Nanobody mutations against a bacterial tyrosine-specific protein phosphatase domain-containing protein

Target sequence: MRQPKWVKKGLLARSNRPGYPDRDVSLETVDEWIDRVKEMGIKSIICLLTDEQLEYYAGVPGGLIERYRQRGLTVKHIPITDPAHDPQGWRELEESLDLIYRAFECLPKPVLVHCSAGIDRTGEAIRYIMERSGVKPPRNTKGR

Starting nanobody: EVQLVESGGGLVQAGGSLRLSCVASGITIENSFMAWYRQPPGNERDWVATIDGTETAYADSVKGRFTVSRDNAKNTLYLQMNSLEPEDTATYYCWDIDRNIWGQGTLVTVSS

Co-folded model of the target and the binder:
Amino acid sequence: MRQPKWVKKGLLARSNRPGYPDRDVSLETVDEWIDRVKEMGIKSIICLLTDEQLEYYAGVPGGLIERYRQRGLTVKHIPITDPAHDPQGWRELEESLDLIYRAFECLPKPVLVHCSAGIDRTGEAIRYIMERSGVKPPRNTKGR
Amino acid sequence: EVQLVESGGGLVQAGGSLRLSCVASGITIENSFMAWYRQPPGNERDWVATIDGTETAYADSVKGRFTVSRDNAKNTLYLQMNSLEPEDTATYYCWDIDRNIWGQGTLVTVSS
Repeated sequence: MRQPKWVKKGLLARSNRPGYPDRDVSLETVDEWIDRVKEMGIKSIICLLTDEQLEYYAGVPGGLIERYRQRGLTVKHIPITDPAHDPQGWRELEESLDLIYRAFECLPKPVLVHCSAGIDRTGEAIRYIMERSGVKPPRNTKGR
Repeated sequence: EVQLVESGGGLVQAGGSLRLSCVASGITIENSFMAWYRQPPGNERDWVATIDGTETAYADSVKGRFTVSRDNAKNTLYLQMNSLEPEDTATYYCWDIDRNIWGQGTLVTVSS
């Protein structure tokens, strides 16, 4: 179970989705998860759930993403097909890694990344962010 | 060719205001995921503000003083900077995050 936890304290965290593995998640469950995340000091969420997986939060007024925003979190939604359900998800994930890293760069820190189980999509996203964080981003043509 | 071109930088006194523009050509930036960054002299670049569709976010150091906005008709991203401080002195860059395209930067100098 991939509850919210630090990958790099004060900078990057990871988790499974609120209420995992339930597919009919209450507002109370979502708000408890958000309380935990905010207690860690998280400012932003990168959410990798598909639109279909967001349907698990039909019981949350306005949906999961809007609830994050209402609770004061900045959110970037980058939907990626779940590789556990469709192997095309691995290709989509690979093609999205640069965008995920760029989102990490330009969102208020600390940032939490989550998918459904917090394993496949989140694991690769975290690995890529950690690898790229050791390399300075491109600057102007002079290269820094 | 696709370009982002910043303008509106210059010398301004502390407490003053300035509006930066980032004009896009070769692409349409409507609803694009974009940001402003700045690089103070002799330092690393710092994130300033992000816009994604209509959602905005700001670095703590500029929150309440700076506003990012977009004019789709002019294909232009703006940064309205109010209550400027000497610590805001930097070269300001716009960035199309979706396409990974940077502008050339515009220098803002804030004097006492």

The site on this phosphatase-domain protein comprised a helix bearing Leu99, Arg102, Ala103, Glu105 and Cys106, the following loop at Leu107 and Pro108, and a strand from Thr74 to Lys76. It offered nonpolar surface interspersed with long, charged side chains. Residues are numbered sequentially along each chain, not by an antibody scheme.

In the starting binder, Phe33 of CDR1 lay against target Lys76, Leu99 and Ala103, while CDR3 gathered around Arg102 and Cys106. In CDR2, Asp52 and Glu55 formed salt bridges with target Lys76 and Arg69, respectively. Framework residues Tyr37 and Trp47 also met target Cys106.

All structures and outcomes here were computed, with each mutation's effect inferred from a predicted complex rather than measured. Each design was made from the best one so far, called the baseline, and compared with it.

1. Taken together, Asp52 to Gln and Ala57 to Phe gave a binder predicted to hold the target far more tightly than the starting design. Position 52 exchanged its salt bridge with target Lys76 for a hydrogen bond to the Val75 backbone. Also in CDR2, the new ring at 57 covered target Thr74 and Pro108, where alanine had reached only the proline. Either the backbone bond or the broader packing could have helped, and both mutations were carried forward.

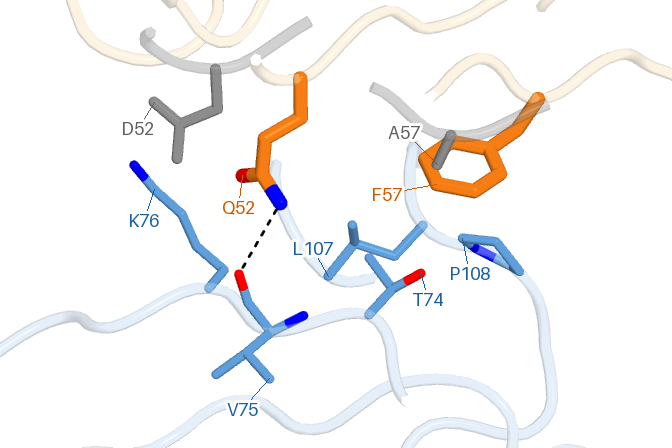
Asp52 to Gln and Ala57 to Phe, with old side chains in gray, new ones in orange, and target residues including Thr74, Val75, Lys76 and Pro108 in blue. Each close-up shows one of several predicted models, with close polar atoms joined by dashes; a bond that most other predictions lack is treated as absent in the text.

2. With Phe33 to Gly and Ile97 to Val, predicted affinity fell far below the baseline. Phe33 had rested against target Lys76, Ala103 and Leu107, and Ile97 of CDR3 against Arg102 and Cys106. The variant could not be placed reliably, but both mutations removed nonpolar bulk, which probably left the interface underfilled.

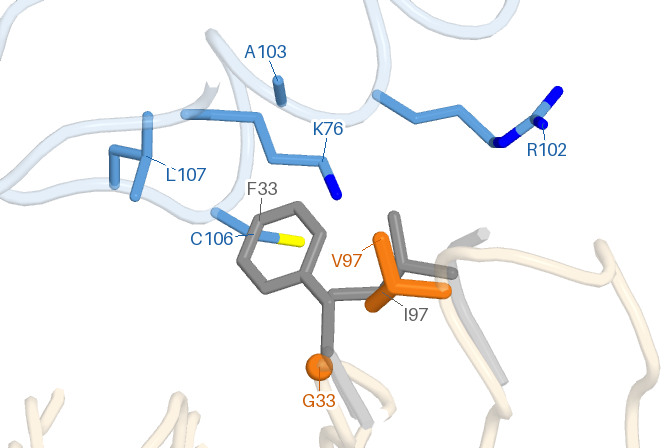
Phe33 to Gly and Ile97 to Val, laid onto the baseline pose beside target Lys76, Arg102, Ala103, Cys106 and Leu107.

3. The binder was changed by Gln52 to Met and Asp98 to Pro, and what followed was a severe impairment of modelled binding. In the baseline, Gln52 bonded to the target's Val75 backbone, and Asp98 of CDR3 formed a salt bridge with Lys76. No dependable pose emerged. Neither new side chain could reproduce those polar contacts, and proline may also have distorted the loop.

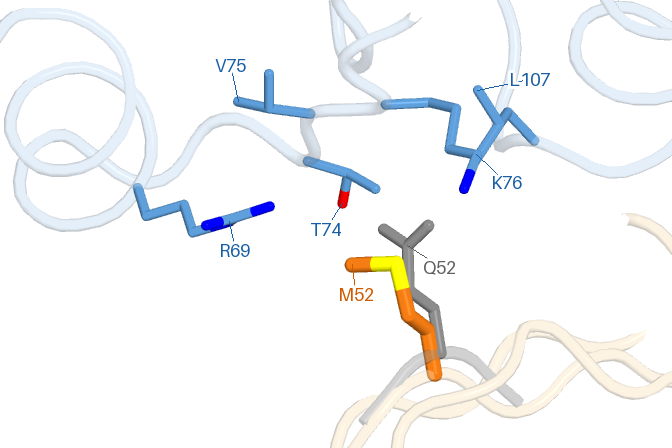
Gln52 to Met, overlaid on the baseline pose near target Thr74, Val75 and Lys76.

4. The binder with Asp98 to Leu was expected to bind less avidly than the baseline. Leucine met target Leu99 and made a backbone hydrogen bond to Arg102, but gave up the salt bridge with Lys76. The new contacts apparently did not repay the loss of a polar partner for that lysine.

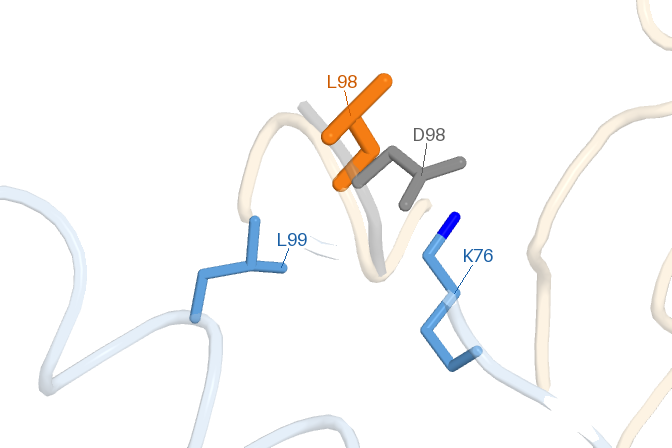
Asp98 to Leu, with target Lys76 and Leu99.

5. Taken alone, Asp98 to Asn was predicted to leave binding about as tight as in the baseline. The pose shifted, and asparagine made a hydrogen bond to target Lys76 and a backbone hydrogen bond to Arg102. Set beside the leucine result, this suggested that a polar contact with Lys76 mattered more than the negative charge itself. Asp98 was retained.

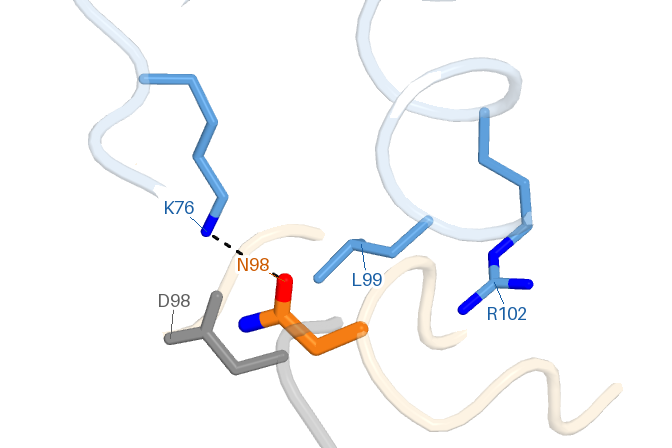
Asp98 to Asn, with target Lys76, Leu99 and Arg102.

6. With Trp95 to Met and Arg99 to Asn, both in CDR3, computed affinity rose above the baseline. Tryptophan had contacted target Arg102 and Cys106, whereas methionine kept only Arg102. The pose shifted: binder Phe33 gained target Cys106, while Ile97 lost its backbone bond to target Arg102 and Asn100 lost its packing there. Binder position 99 had no steady target contact before or after. These contacts did not clearly explain the gain or assign it to either mutation. Both entered the baseline.

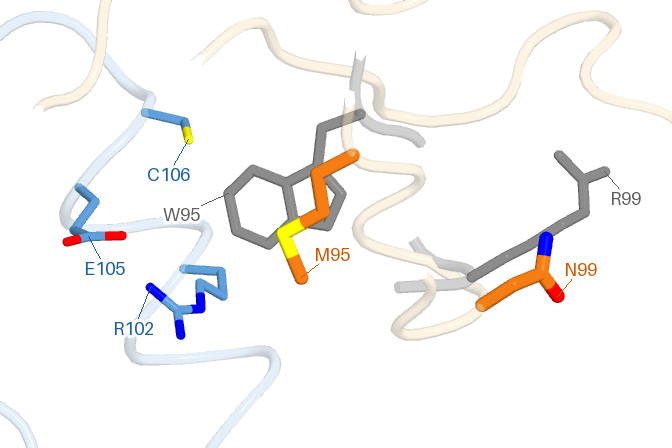
Trp95 to Met and Arg99 to Asn, with target Arg102, Glu105 and Cys106.

7. Changing Phe33 to Pro brought a large impairment of predicted binding. The phenyl ring had spanned target Lys76, Ala103, Cys106 and Leu107, and the variant had no trustworthy placement. Proline probably lacked the reach to cover that patch and may have disturbed the local backbone.

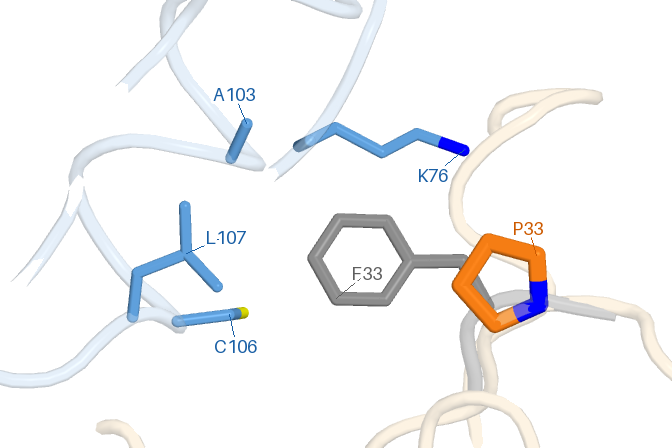
Phe33 to Pro, superimposed on the baseline pose beside target Lys76, Ala103, Cys106 and Leu107.

8. The binder with Glu55 to Lys and Met95 to Gln was expected to bind far less avidly than the baseline. Glu55 had only grazed target Thr74, while Met95 lay along Arg102. The new pose was uncertain. A polar amide may have suited the arginine's hydrocarbon stem poorly, or the charge reversal may have been unfavorable near the target's basic residues.

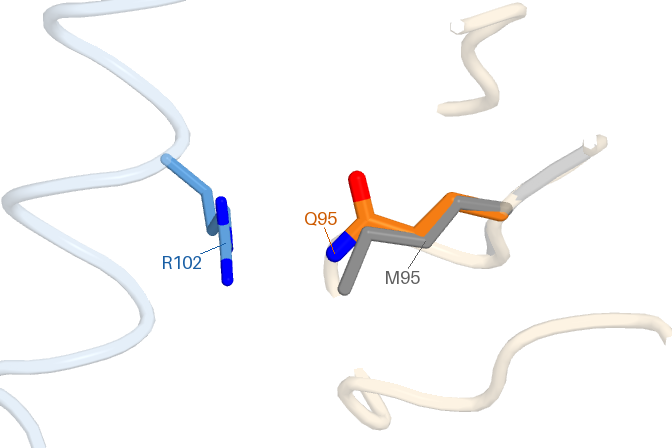
Met95 to Gln, laid onto the baseline pose next to target Arg102.

9. Taken alone, Ile97 to Leu gave a variant predicted to bind more tightly than the baseline. Leucine kept target Arg102 and Cys106 and added Ala103. As the pose shifted, binder Tyr37 reached target Arg102 and binder Asn100 reached Leu99, although Phe33 lost its packing against Ala103 and Thr50 its packing against Cys106. Moving the side-chain branch one carbon outward seemingly fitted the helix better at the same size. This design became the baseline.

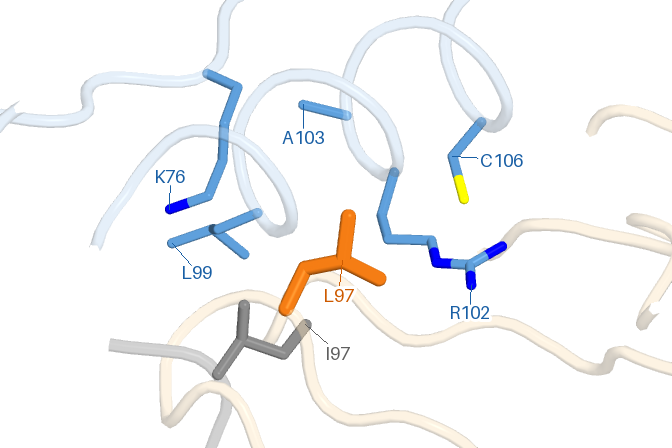
Ile97 to Leu, with target Leu99, Arg102, Ala103 and Cys106.

10. With Ala35 to Pro and Phe57 to Lys, modelled affinity dropped far below the baseline. Ala35 of CDR1 had only brushed target Cys106, while Phe57 covered Thr74 and Pro108. No reliable complex was obtained. Replacing a flat ring with a flexible, charged chain could have cost packing, and proline could have disrupted the binder's own backbone hydrogen bonding.

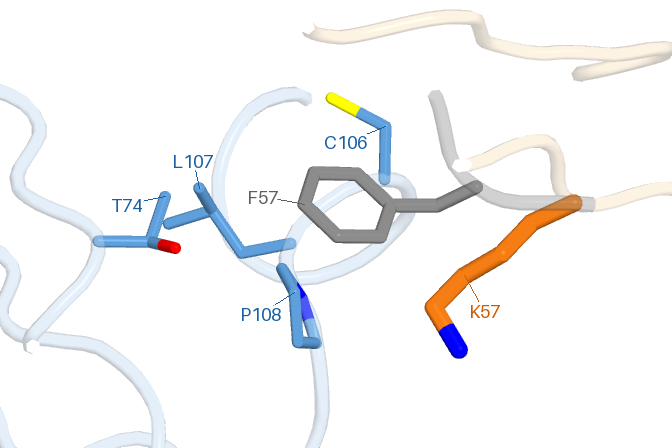
Phe57 to Lys, with target Thr74, Cys106, Leu107 and Pro108.

11. The binder was changed by Phe57 to Tyr and Leu97 to Gly, and predicted binding was greatly impaired. Phe57 had contacted target Thr74 and Pro108, and Leu97 had contacted Arg102, Ala103 and Cys106. Their replacements could not be positioned with confidence. Losing the leucine side chain seemed the likelier cause, since tyrosine preserved a ring, but neither mutation was tested alone.

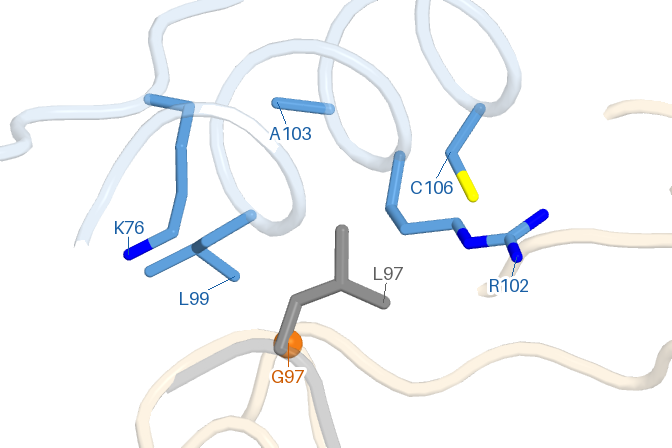
Leu97 to Gly, overlaid on the baseline pose near target Arg102, Ala103 and Cys106.

12. The binder with Ala35 to Ile and Gln52 to Glu was expected to bind much less avidly than the baseline. Isoleucine made fuller contact with target Cys106, but binder Phe33 and Tyr37 lost theirs, suggesting crowding. Glutamate, lacking glutamine's side-chain hydrogen bond donor, lost the link to the target's Val75 backbone and found no steady substitute. New contacts from binder Phe33 to Thr74 and from Leu97 to Lys76 and Leu99 evidently did not compensate.

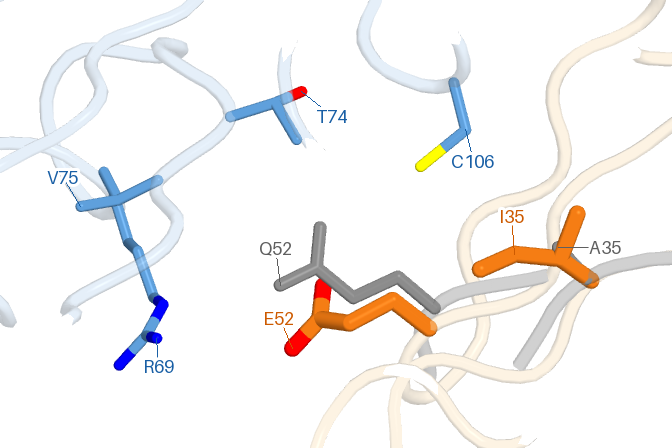
Ala35 to Ile and Gln52 to Glu, with target Arg69, Thr74, Val75 and Cys106.

13. Taken together, Thr50 to Ala and Leu97 to Trp were predicted to make binding far weaker than in the baseline. Thr50 of CDR2 had hydrogen-bonded to the target's Cys106 backbone, and Leu97 had fitted against Arg102, Ala103 and Cys106. With no credible pose, both the missing hydroxyl and an oversized indole remained possible causes.

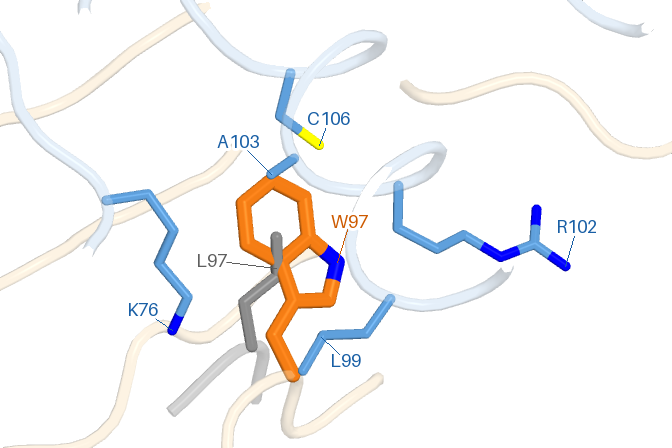
Leu97 to Trp, with target Lys76, Arg102, Ala103 and Cys106.

14. With Phe57 to Ala, a return to the starting residue, computed affinity was sharply lowered. Alanine made no steady target contact where the ring had covered Thr74 and Pro108. Binder Thr50 gained packing against target Cys106, and Leu97 a backbone hydrogen bond to Lys76, without rescuing the design. This single mutation showed that the ring mattered in the baseline and suggested that it had contributed to the first design's gain.

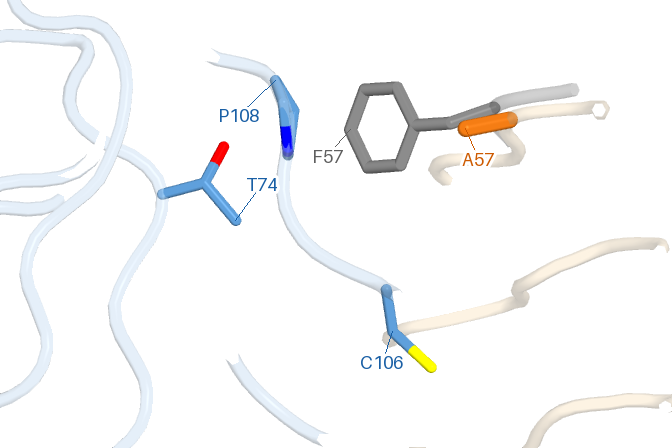
Phe57 to Ala, with target Thr74, Cys106 and Pro108.

15. Changing Leu97 to Ala and Asn100 to Val led to a major impairment of modelled binding. Alanine gave up target Arg102, Ala103 and Cys106 and only skimmed Leu99, while valine met Leu99 as asparagine had. The pose shifted, with binder Tyr37 losing target Arg102 although Phe33 regained Ala103. As with glycine at 97, too little bulk against the helix was a plausible cause, though not an isolated one.

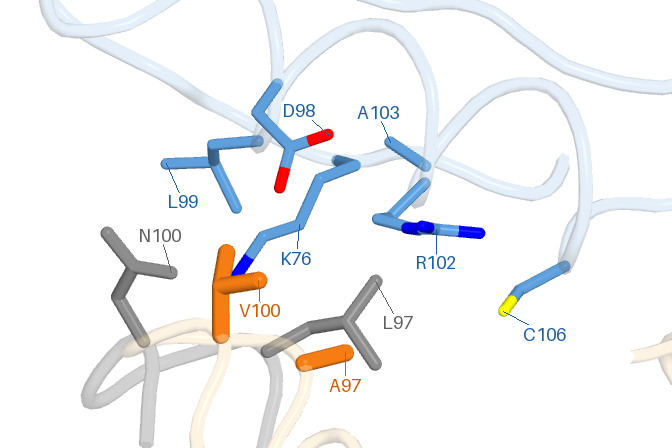
Leu97 to Ala and Asn100 to Val, with target Leu99, Arg102, Ala103 and Cys106.

16. The binder with Phe33 to His and Asp98 to Phe was expected to bind far less avidly than the baseline. Phe33 had lain against target Lys76, Cys106 and Leu107, and Asp98 had paired with the same lysine. The variant's placement was unresolved. A smaller, more polar ring at 33 and a nonpolar one at 98 may have weakened both ways of holding Lys76.

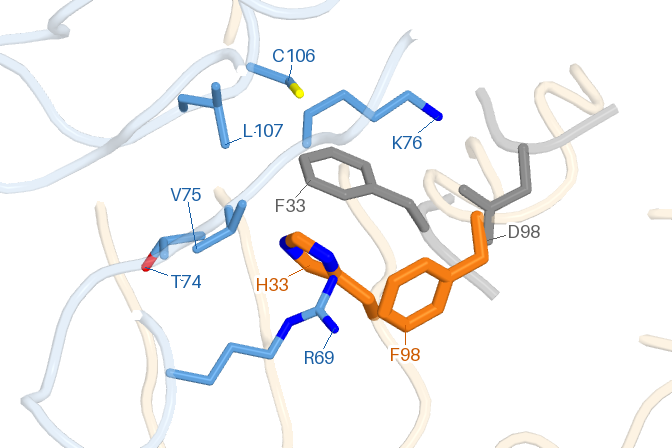
Phe33 to His and Asp98 to Phe, with target Lys76, Cys106 and Leu107.

17. Taken together, Met95 to Asp and Asn100 to Leu gave a variant predicted to bind far less tightly than the baseline. Leucine preserved the contact with target Leu99, but aspartate scarcely reached Arg102, against which methionine had rested. An opposite charge on a short side chain seemed a poor substitute for nonpolar length, although a cost from Leu100 could not be excluded.

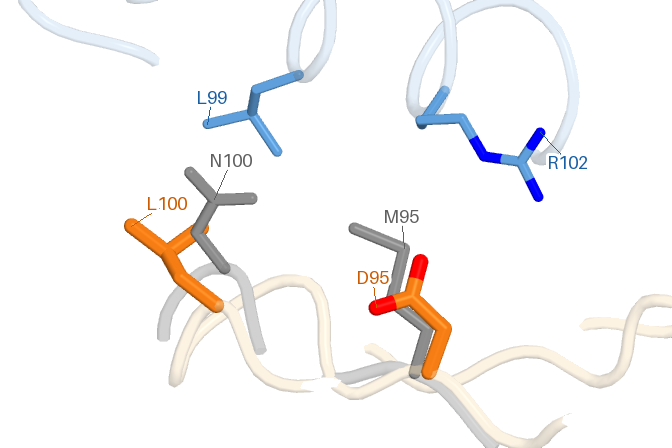
Met95 to Asp and Asn100 to Leu, with target Leu99 and Arg102.

18. With Phe33 to Ile, predicted affinity was greatly lowered relative to the baseline. Contacts with target Lys76, Cys106 and Leu107 dwindled to a faint touch on Leu107. Hydrophobicity alone therefore appeared insufficient, and a need for the phenyl ring's reach and flat, nonpolar face fitted every replacement tried here.

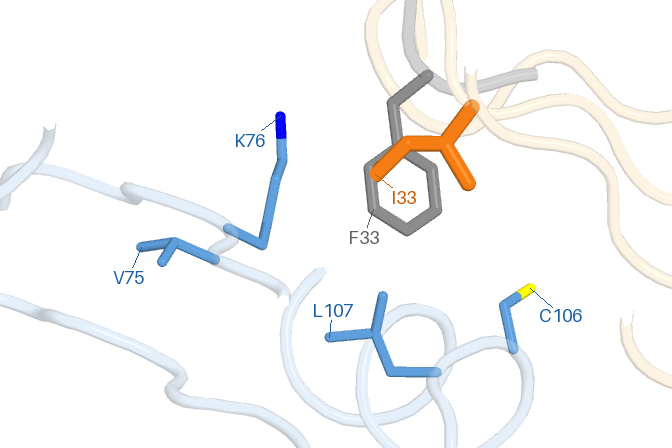
Phe33 to Ile, with target Val75, Lys76, Cys106 and Leu107.

The best overall was design 9, which carried Asp52 to Gln, Ala57 to Phe, Trp95 to Met, Ile97 to Leu and Arg99 to Asn. It was predicted to bind far better than the starting nanobody, and its interface was modelled with confidence.

Final nanobody: EVQLVESGGGLVQAGGSLRLSCVASGITIENSFMAWYRQPPGNERDWVATIQGTETFYADSVKGRFTVSRDNAKNTLYLQMNSLEPEDTATYYCMDLDNNIWGQGTLVTVSS

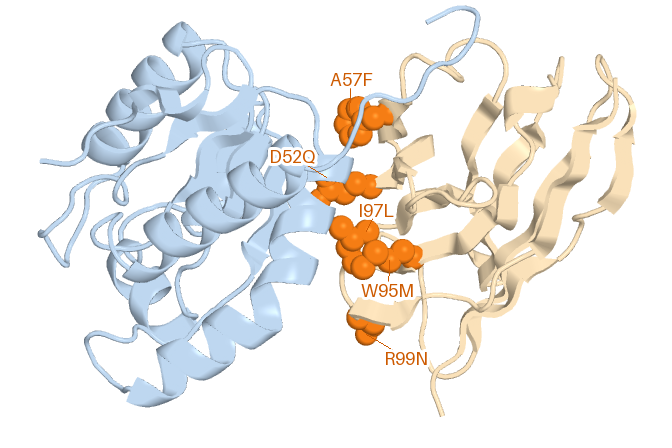
The whole final complex, with the target in pale blue, the binder in pale orange and the side chains that differ from the start as orange spheres.

Against this target, the predictions favored well-fitted nonpolar side chains: Phe33 across target Lys76, Cys106 and Leu107, Phe57 over Thr74 and Pro108, and Leu97 against Arg102, Ala103 and Cys106. Single mutations supported each of these, as well as a polar partner for target Lys76 at binder position 98, either Asp or Asn.

Support was less direct, coming only from paired mutations, for Met95 along target Arg102, a small residue at 35, and hydrogen bond donors at 50 and 52 facing the target backbone at Cys106 and Val75. The unmutated framework completed the modelled interface, with Tyr37 and Trp47 against target Glu105 and Cys106, Trp102 against Arg102, and Asn43 and Asp46 engaging Arg139.

The predictions argued against removing the phenyl rings at 33 and 57 or making 98 nonpolar. More tentatively, they disfavored shrinking or greatly enlarging 97, placing Gln or Asp at 95, and introducing proline at the interface. They gave no support to adding acidic residues merely because the site was rich in arginine and lysine.